# Reading an antibody interface with an NfeD-like domain

The target is an NfeD-like C-terminal domain-containing protein from Cyanophyceae, possibly just one domain of it.

Target sequence: MSYSNCQGKAVVEREIRPEQKGRVRFRGSWWPARCDEEIIICSGEIVEVVGRCNITLVVQPLGKQQAQEP

Starting antibody Fv: VH: QVQLVQSGAEVKKPGSSVKVSCKASGGTFSNDIISWVRQAPGQGLEWMGGIYAPDGMTNYAQKFQGRVTITADESTSTAYMELSSLRSEDTAVYYCARSSYDDDYDDDNSNIGLDIWGQGTTVTVSS VL: QSALTQPASVSASPGQSITISCTGTSSDDDDELIASWYQQHPGKAPKLLIFDVTNLASGVSHRFSGSKSGNTASLTISGLQAEDEADYYCSSPLGPDSHVFGTGTKVTVL

Folding the sequences together gives this model.
């Protein structure tokens, strides 16, 4: 699936949970955010913005997990 | 169904402050984002700042940073914009406007546009 | 600080189509322009026409349509009518409660 051209790093301000949007700070402004993985991303974590669906940013965890995921 | 009703026109002297109110009726602020937009005579629309009412989170346009304060009172469904250190170039019509934001994961009824506008409040700054 | 650039005016005869452009000026973040469009008649508050580039707001005529190409969003009014004579503004959000407006376009129906 191709998301909109919205990429970069964001900081989580309100925890993102499975099936529950959180909130990130991205490019100086807050945005609602979701992650399509079954994980919790805690406040203060840095995430990668990989797309946008309507007003909601789609994010994924930043860092070393991606290299080993099945 | 939701209407935004703003406070009445004001005449102010340079150096003073103005506080404009924006009351929602027929709805709540529980999921509302309120923006303030002004328009000087014969000029375009200028975004000043906004507030996500449930959390009180604000953003301000850099031009107004330090002079504008936006607040919301959920108990009265009223948002406020206060602009300080007024000058003649602050003479304008000040609008509040709302966008809806739906926090439900699978219900994407949020839209990023300002779909409901108040009637506008004329603020005249003259000596 | 940066405003989105629009033509100052556009005119056409009834029944014709017009297109109003909206271009980011020097934004480093304009690789995905998310445009909304507003119509404003004299003495009235703006009215939302289009959000998220292409979506018609409730109750808005299908004569209005939006599109984008690169760093430029466009509003097209087909079948131009006298009541379309108004000012038109694009806007792009920097976030849910943060917006930048365009410079505005006056549409004249000849």
């Amino acid at each position: 699936m191709s998301y909109s051209n919205c990429q970069g790093k964001a900081v989580v301000e309100r925890e993102i949970r499975p099936e529950q949007k959180g909130r990130v700070r991205f490019r100086g402004s807050w945005w609602p955010a979701r992650c399509d993985e079954e994980i919790i991303i805690c406040s203060g974590e840095i995430v990668e913005v990989v797309g946008r669906c309507n007003i909601t940013l789609v994010v994924q965890p930043l860092g070393k997990q991606q290299a080993q995921e099945p | 169904q939701v209407q935004l009703v703003q406070s009445g026109a004001e005449v102010k002297k340079p150096g003073s402050s103005v506080k404009v109110s924006c009351k929602a009726s027929g709805g709540t602020f529980s999921n509302d984002i309120i923006s303030w937009v002004r328009q000087a005579p014969g000029q375009g629309l200028e975004w000043m700042g906004g507030i996500y009412a449930p959390d009180g989170m604000t953003n301000y346009a850099q031009k107004f940073q330090g002079r504008v304060t936006i607040t919301a009172d959920e108990s009265t469904s009223t948002a406020y914009m206060e602009l300080s250190s007024l000058r003649s170039e602050d003479t304008a019509v000040y609008y509040c406007a709302r966008s809806s934001y739906d926090d439900d994961y699978d219900d994407d009824n949020s839209n990023i546009g300002l779909d409901i506008w108040g009637q506008g409040t004329t603020v005249t700054v003259s000596s | 600080q940066s405003a989105l650039t629009q033509p100052a005016s556009v005119s056409a005869s009834p029944g014709q189509s017009i297109t109003i452009s909206c271009t980011g000026t020097s934004s480093d973040d304009d690789d995905e322009l998310i445009a909304s469009w507003y119509q404003q008649h004299p003495g009235k508050a703006p009215k939302l026409l289009i959000f998220d580039v292409t979506n018609l707001a409730s109750g808005v005529s299908h004569r209005f349509s939006g599109s984008k190409s690169g760093n430029t969003a466009s509003l097209t009014i087909s079948g131009l009518q006298a009541e379309d004579e108004a000012d038109y503004y694009c806007s792009s959000p920097l976030g849910p409660d943060s917006h930048v407006f365009g410079t505005g376009t006056k549409v004249t129906v000849l």

The site includes the strand residues Ser29, Trp30, Trp31 and Pro32, the loop residue Ile55, and charged groups such as Lys21, Arg23 and Arg52. Binder residues carry H: (heavy chain) or L: (light chain), target residues have no prefix, and numbering is sequential along each chain.

All structures and binding outcomes here are computed, not measured. Each mutant is compared with the baseline, the best design so far, and its swaps carry forward only if it becomes the new baseline.

## H:Asn59Gln + H:Tyr105His

H:Asn59 in CDR-H2 grazes Ser29, while H:Tyr105 in CDR-H3 rests against Glu19 and Arg34 and hydrogen-bonds to Asp36. Are these swaps likely to make the binder stickier?

No, predicted binding is about unchanged. The mutant's pose is too uncertain to explain why.

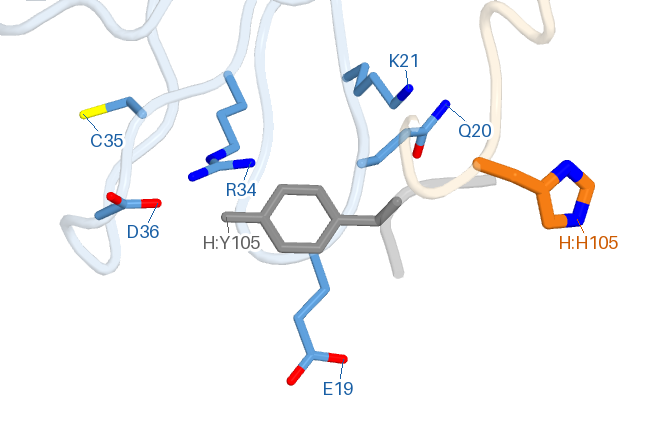
H:Tyr105His is laid onto the earlier pose near Glu19, Arg34 and Asp36, with the old side chain gray, the new one orange and target residues blue. In every panel, a dashed line is a polar contact in that particular model; some don't hold up in repeat predictions, and the text doesn't count them.

## H:Tyr101Phe + L:Pro96Val

H:Tyr101 in CDR-H3 touches Pro32, and L:Pro96 in CDR-L3 nestles among Trp30, Trp31, Pro32 and Ile55. How do these swaps affect binding strength?

Computed strength is essentially unaffected. H:Phe101 still meets Pro32, while L:Val96 loses Trp31 but forms a backbone-to-backbone hydrogen bond with Trp30. Both probably preserve enough nonpolar contact.

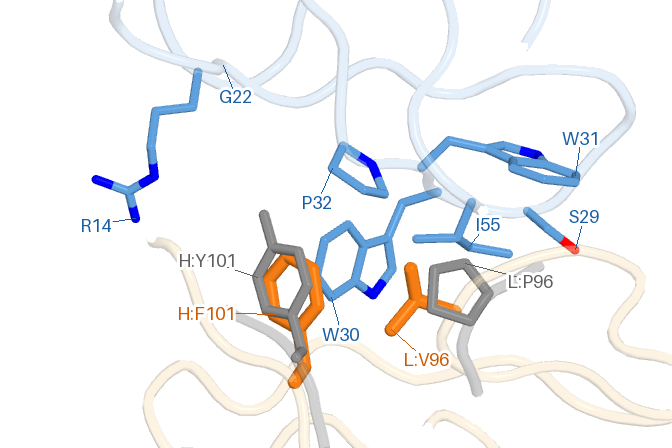
L:Pro96Val + H:Tyr101Phe appear with Trp30, Trp31, Pro32 and Ile55.

## L:Leu94Lys

L:Leu94 in CDR-L3 only brushes Ser29 and Trp31. Does lysine make the association less stable?

No, modelled stability is about the same. L:Lys94 hydrogen-bonds to Ser29 through its backbone, which suggests that the side chain matters little here.

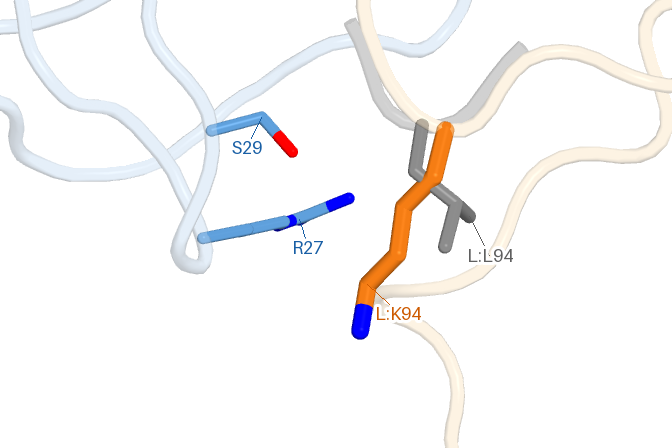
L:Leu94Lys is shown beside Arg27 and Ser29.

## L:Asp29Glu + L:Ile34Leu

In CDR-L1, L:Asp29 forms a salt bridge with Arg27, and L:Ile34 leans on Arg52. Is this mutant likely to be stickier?

No, it is expected to bind much as before. L:Leu34 keeps the Arg52 contact, but L:Glu29 has no lasting partner and L:Asp52 loses its salt bridge to Arg52. A new hydrogen bond from H:Asn59 to Arg25 may offset these losses.

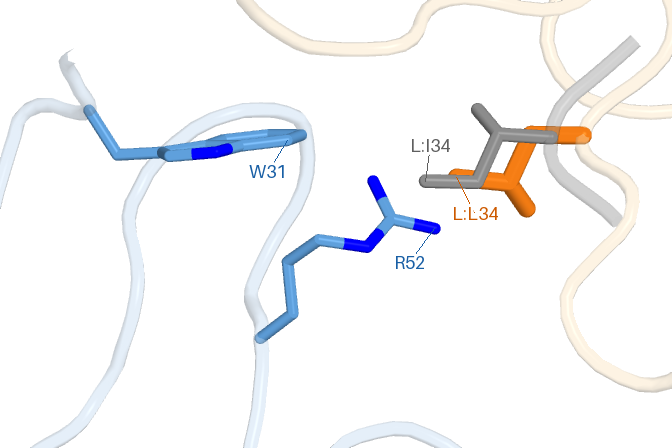
L:Ile34Leu is shown with Trp31 and Arg52.

## H:Met57Thr + H:Ile112Leu

H:Met57 in CDR-H2 lies against Arg23 and Trp30, and H:Ile112 in CDR-H3 against Ile55. What is the impact of these swaps on binding strength?

Predicted strength stays level. H:Thr57 hydrogen-bonds to Arg23 and retains Trp30, while H:Leu112 still touches Ile55, now joined by H:Ser110. The changes may be individually neutral or may cancel out.

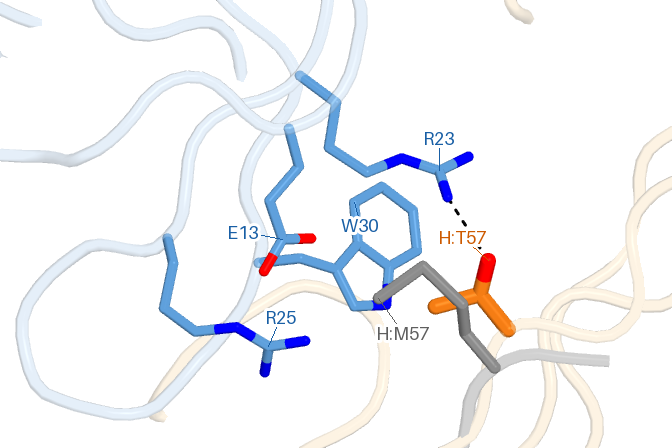
H:Met57Thr appears near Arg23, Arg25 and Trp30.

## L:Pro93Phe

L:Pro93 in CDR-L3 makes no consistent contact with the target. Does phenylalanine make the association less stable?

No, the association is predicted to become more stable, and this mutant becomes the baseline. L:Phe93 reaches Trp31 and Ile55, and H:Ser110 also settles against Ile55. The large ring probably covers hydrophobic surface that proline cannot reach.

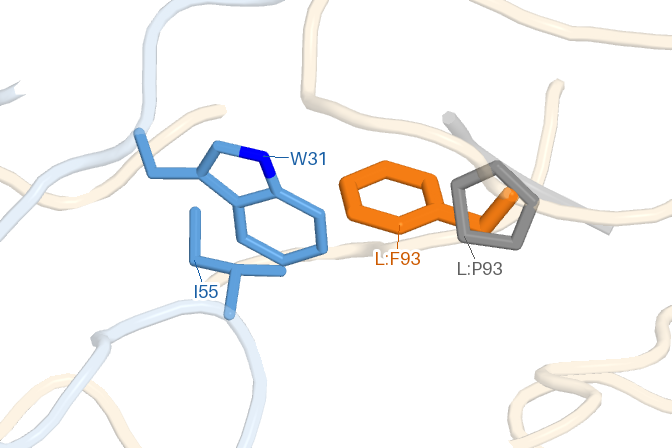
L:Pro93Phe is shown with Trp31 and Ile55.

## H:Pro54Gly + L:Ser98Asn

H:Pro54 in CDR-H2 has no regular target partner, and L:Ser98 in CDR-L3 just grazes Ser29. Are these swaps likely to make the binder stickier?

Yes, it is predicted to be stickier, and both swaps join the baseline. L:Asn98 and the backbone of L:Leu94 now hydrogen-bond to Ser29, although H:Asp107 loses its bond to the Thr56 backbone. H:Gly54 remains unengaged. The longer amide may reach Ser29 better, or glycine may relax its loop; this mutant cannot separate the two.

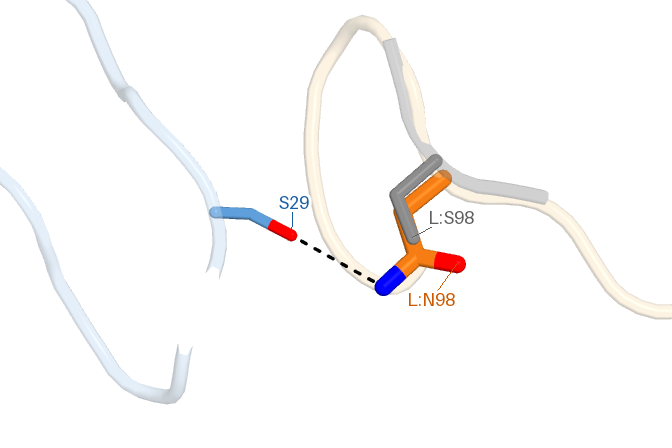
L:Ser98Asn is shown beside Ser29.

## H:Met57Thr + L:Asp97Thr

H:Met57 contacts Arg23 and Trp30, while L:Asp97 in CDR-L3 touches and hydrogen-bonds to Trp30. What do two threonines do to binding strength?

Computed strength increases greatly, and both enter the baseline. H:Thr57 hydrogen-bonds to Arg23, both threonines touch Trp30, and L:Thr97 keeps the hydrogen bond to it. H:Asp55 gains a salt bridge with Arg14, and L:Pro96 shifts from Trp31 to Pro32.

Threonine's hydroxyl and methyl groups plausibly suit this mixed polar and aromatic surface. H:Met57Thr brings no gain in its earlier pairing, so the benefit may depend on L:Thr97, the combination or the altered baseline.

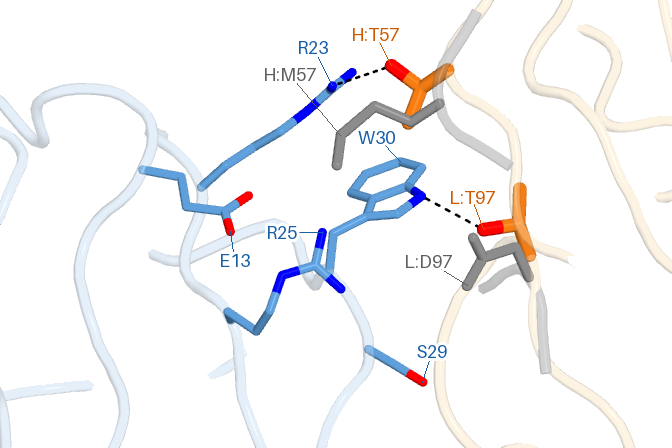
H:Met57Thr + L:Asp97Thr appear with Arg23, Ser29 and Trp30.

## H:Asp104Arg + H:Asp107Asn

In CDR-H3, the backbone of H:Asp104 hydrogen-bonds to Lys21, while H:Asp107 has no persistent contact. Do these swaps make the association less stable?

No, predicted stability is similar. Both new residues merely skim Lys21, so neither acidic group seems essential.

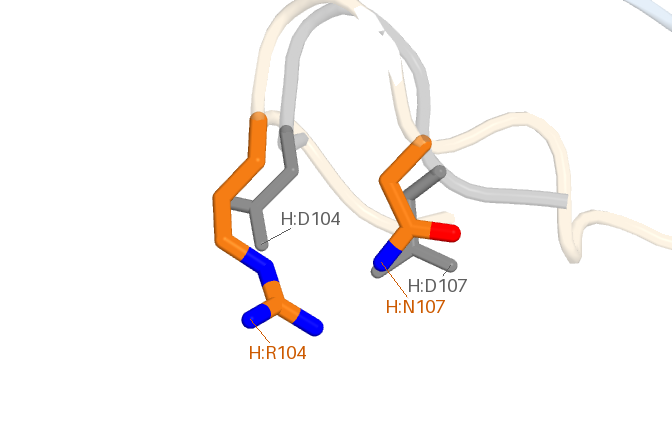
H:Asp107Asn + H:Asp104Arg are shown with no target residue close enough to draw.

## H:Asp104Arg + H:Asn111Ile

H:Asp104 has its backbone bond to Lys21, and H:Asn111, also in CDR-H3, lacks a steady partner. Is this mutant likely to be stickier?

No, modelled binding hardly moves. H:Arg104 keeps the backbone bond, and L:Pro96 regains Trp31. H:Ile111 stays unengaged, so its added hydrophobicity probably buries little target surface.

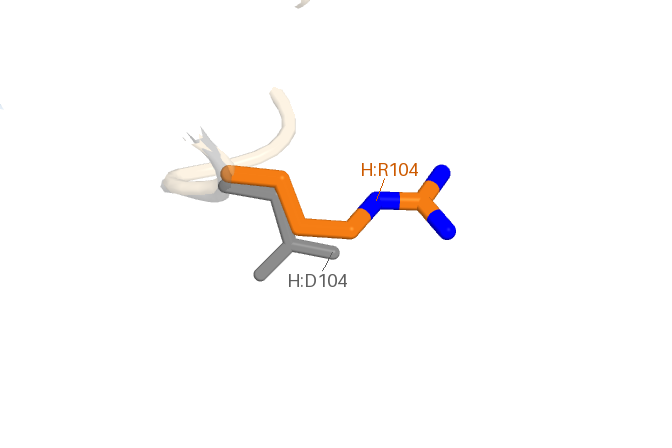
H:Asp104Arg is shown with no target residue within drawing range.

## H:Tyr101Arg + H:Asp102Asn

H:Tyr101 now lies across Trp30, Pro32 and Ile55, and the neighbouring H:Asp102 backbone hydrogen-bonds to Lys21. Do these swaps make the association less stable?

Yes, it is predicted to be far less stable. H:Arg101 keeps Ile55 but loses Trp30 and Pro32, and sits near the positively charged Arg23. H:Asn102 only brushes Lys21, H:Asp104 loses its bond there, and H:Tyr105 leaves Glu19 and Gln20. Lost aromatic packing and charge repulsion are likely causes, though neither swap is isolated.

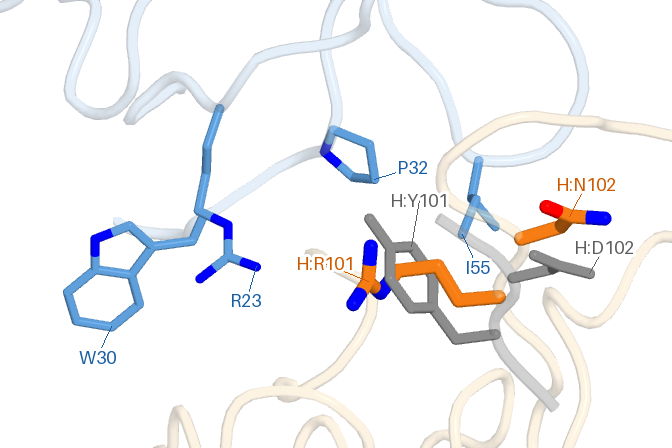
H:Tyr101Arg + H:Asp102Asn appear with Arg23, Trp30, Pro32 and Ile55.

## H:Asp104Arg

H:Asp104 meets Lys21 through its backbone. Is arginine alone likely to make the binder stickier?

No, expected binding is about unchanged. H:Arg104 holds no lasting contact in this mutant, which suggests that the backbone bond is dispensable.

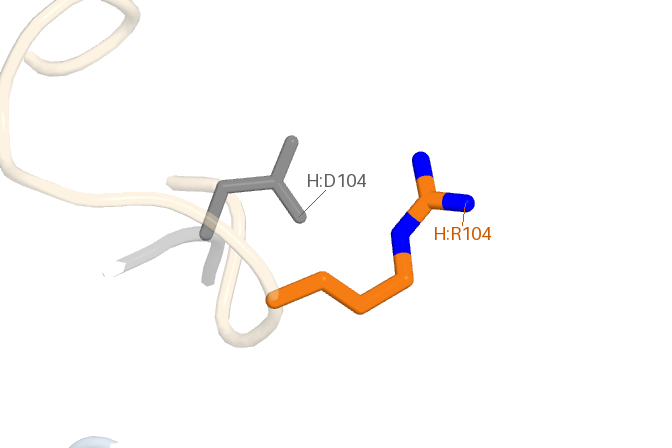
H:Asp104Arg appears with no target residue near enough to include.

## H:Asp102Lys

H:Asp102 also hydrogen-bonds to Lys21 through its backbone. How does reversing its charge affect binding strength?

Computed strength is largely unaffected, although H:Lys102 scarcely reaches Lys21. This tolerance points to H:Tyr101Arg as the likelier cause of the drop with H:Tyr101Arg + H:Asp102Asn.

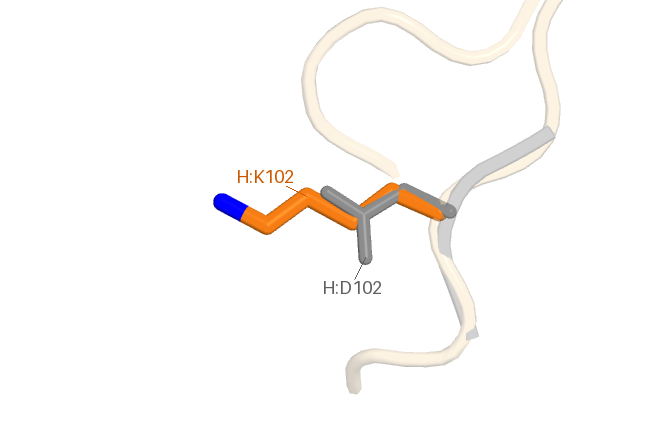
H:Asp102Lys is shown with no target residue close enough to draw.

## H:Asp102Arg + L:Pro96Phe

H:Asp102 has its backbone bond to Lys21, and L:Pro96 rests on Trp30 and Pro32. Do these swaps make the association less stable?

Yes, modelled stability falls. H:Arg102 only grazes Lys21. L:Phe96 adds contacts with Arg23 and Ile55 and a backbone bond with Trp30, but H:Tyr52 and L:Thr97 both lose hold of Trp30. Since earlier mutants tolerate H:Lys102 and L:Val96, the bulky ring probably crowds out useful neighbours.

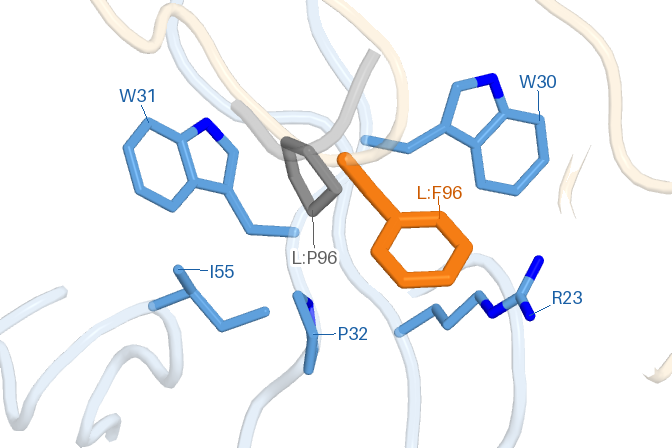
L:Pro96Phe appears among Arg23, Trp30, Trp31, Pro32 and Ile55.

## H:Asp103Tyr

H:Asp103 in CDR-H3 makes only glancing contact with Lys21. Is tyrosine likely to make the binder stickier?

No, predicted binding stays about level. H:Tyr103 lies against Lys21 and hydrogen-bonds to its backbone; the contacts do not explain why this brings no gain.

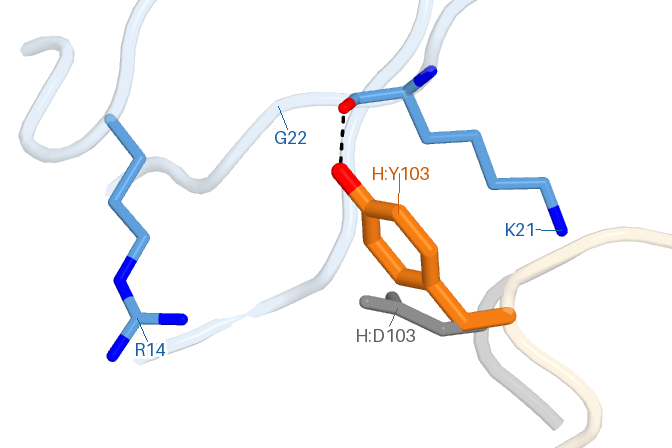
H:Asp103Tyr is shown with Arg14, Lys21 and Gly22.

## H:Asp102Lys + L:Phe93Met

The H:Asp102 backbone bonds to Lys21, and L:Phe93 covers Trp31 and Ile55. What is the impact of these swaps on binding strength?

Computed strength is about the same. L:Met93 covers the same pair, so a large nonpolar side chain seems sufficient without a ring. H:Lys102 just brushes Lys21, L:Pro96 regains Trp31, and H:Tyr105 loses its bond to Asp36.

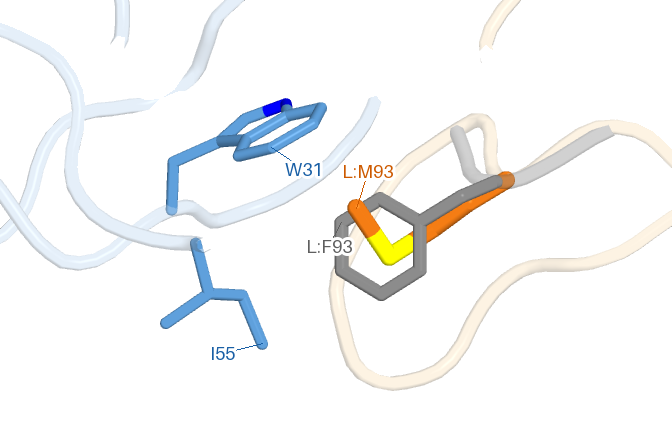
L:Phe93Met is shown with Trp31 and Ile55.

## What this target wants from a binder

The best design carries H:Pro54Gly + H:Met57Thr + L:Pro93Phe + L:Asp97Thr + L:Ser98Asn. It is predicted to bind far better than the start, with moderate confidence in its modelled interface.

Final sequence: VH: QVQLVQSGAEVKKPGSSVKVSCKASGGTFSNDIISWVRQAPGQGLEWMGGIYAGDGTTNYAQKFQGRVTITADESTSTAYMELSSLRSEDTAVYYCARSSYDDDYDDDNSNIGLDIWGQGTTVTVSS VL: QSALTQPASVSASPGQSITISCTGTSSDDDDELIASWYQQHPGKAPKLLIFDVTNLASGVSHRFSGSKSGNTASLTISGLQAEDEADYYCSSFLGPTNHVFGTGTKVTVL

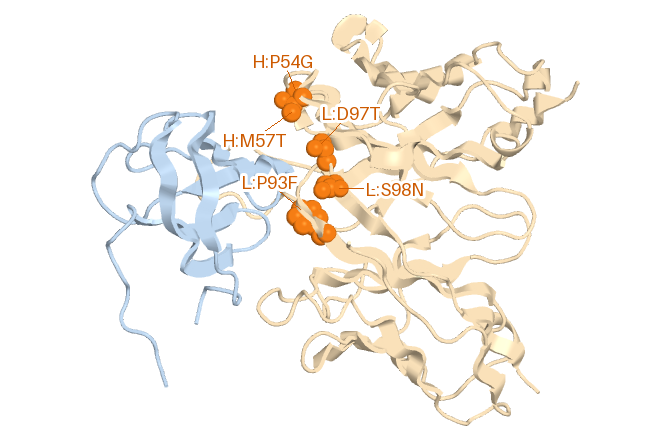
The whole final complex shows the target in pale blue and the binder in pale orange, with side chains that differ from the start as orange spheres.

The predictions favor nonpolar cover over Trp30, Trp31, Pro32 and Ile55. That means an aromatic ring at H:101, a large hydrophobic residue such as phenylalanine or methionine at L:93, and compact proline or valine at L:96, supported by H:Tyr52 and H:Ile112.

Around this core they favor small, neutral hydrogen-bonding residues: threonines at H:57 and L:97, and asparagine at L:98 together with glycine at H:54, although these gains come only as pairs. H:Asp55 and L:Asp52 supply salt bridges to target arginines. H:102 to H:104, near Lys21, accept quite different side chains without predicted gain.

The predictions argue against positive charge at H:101, close to Arg23, and against bulk at L:96, where added contacts appear to cost the existing hold on Trp30.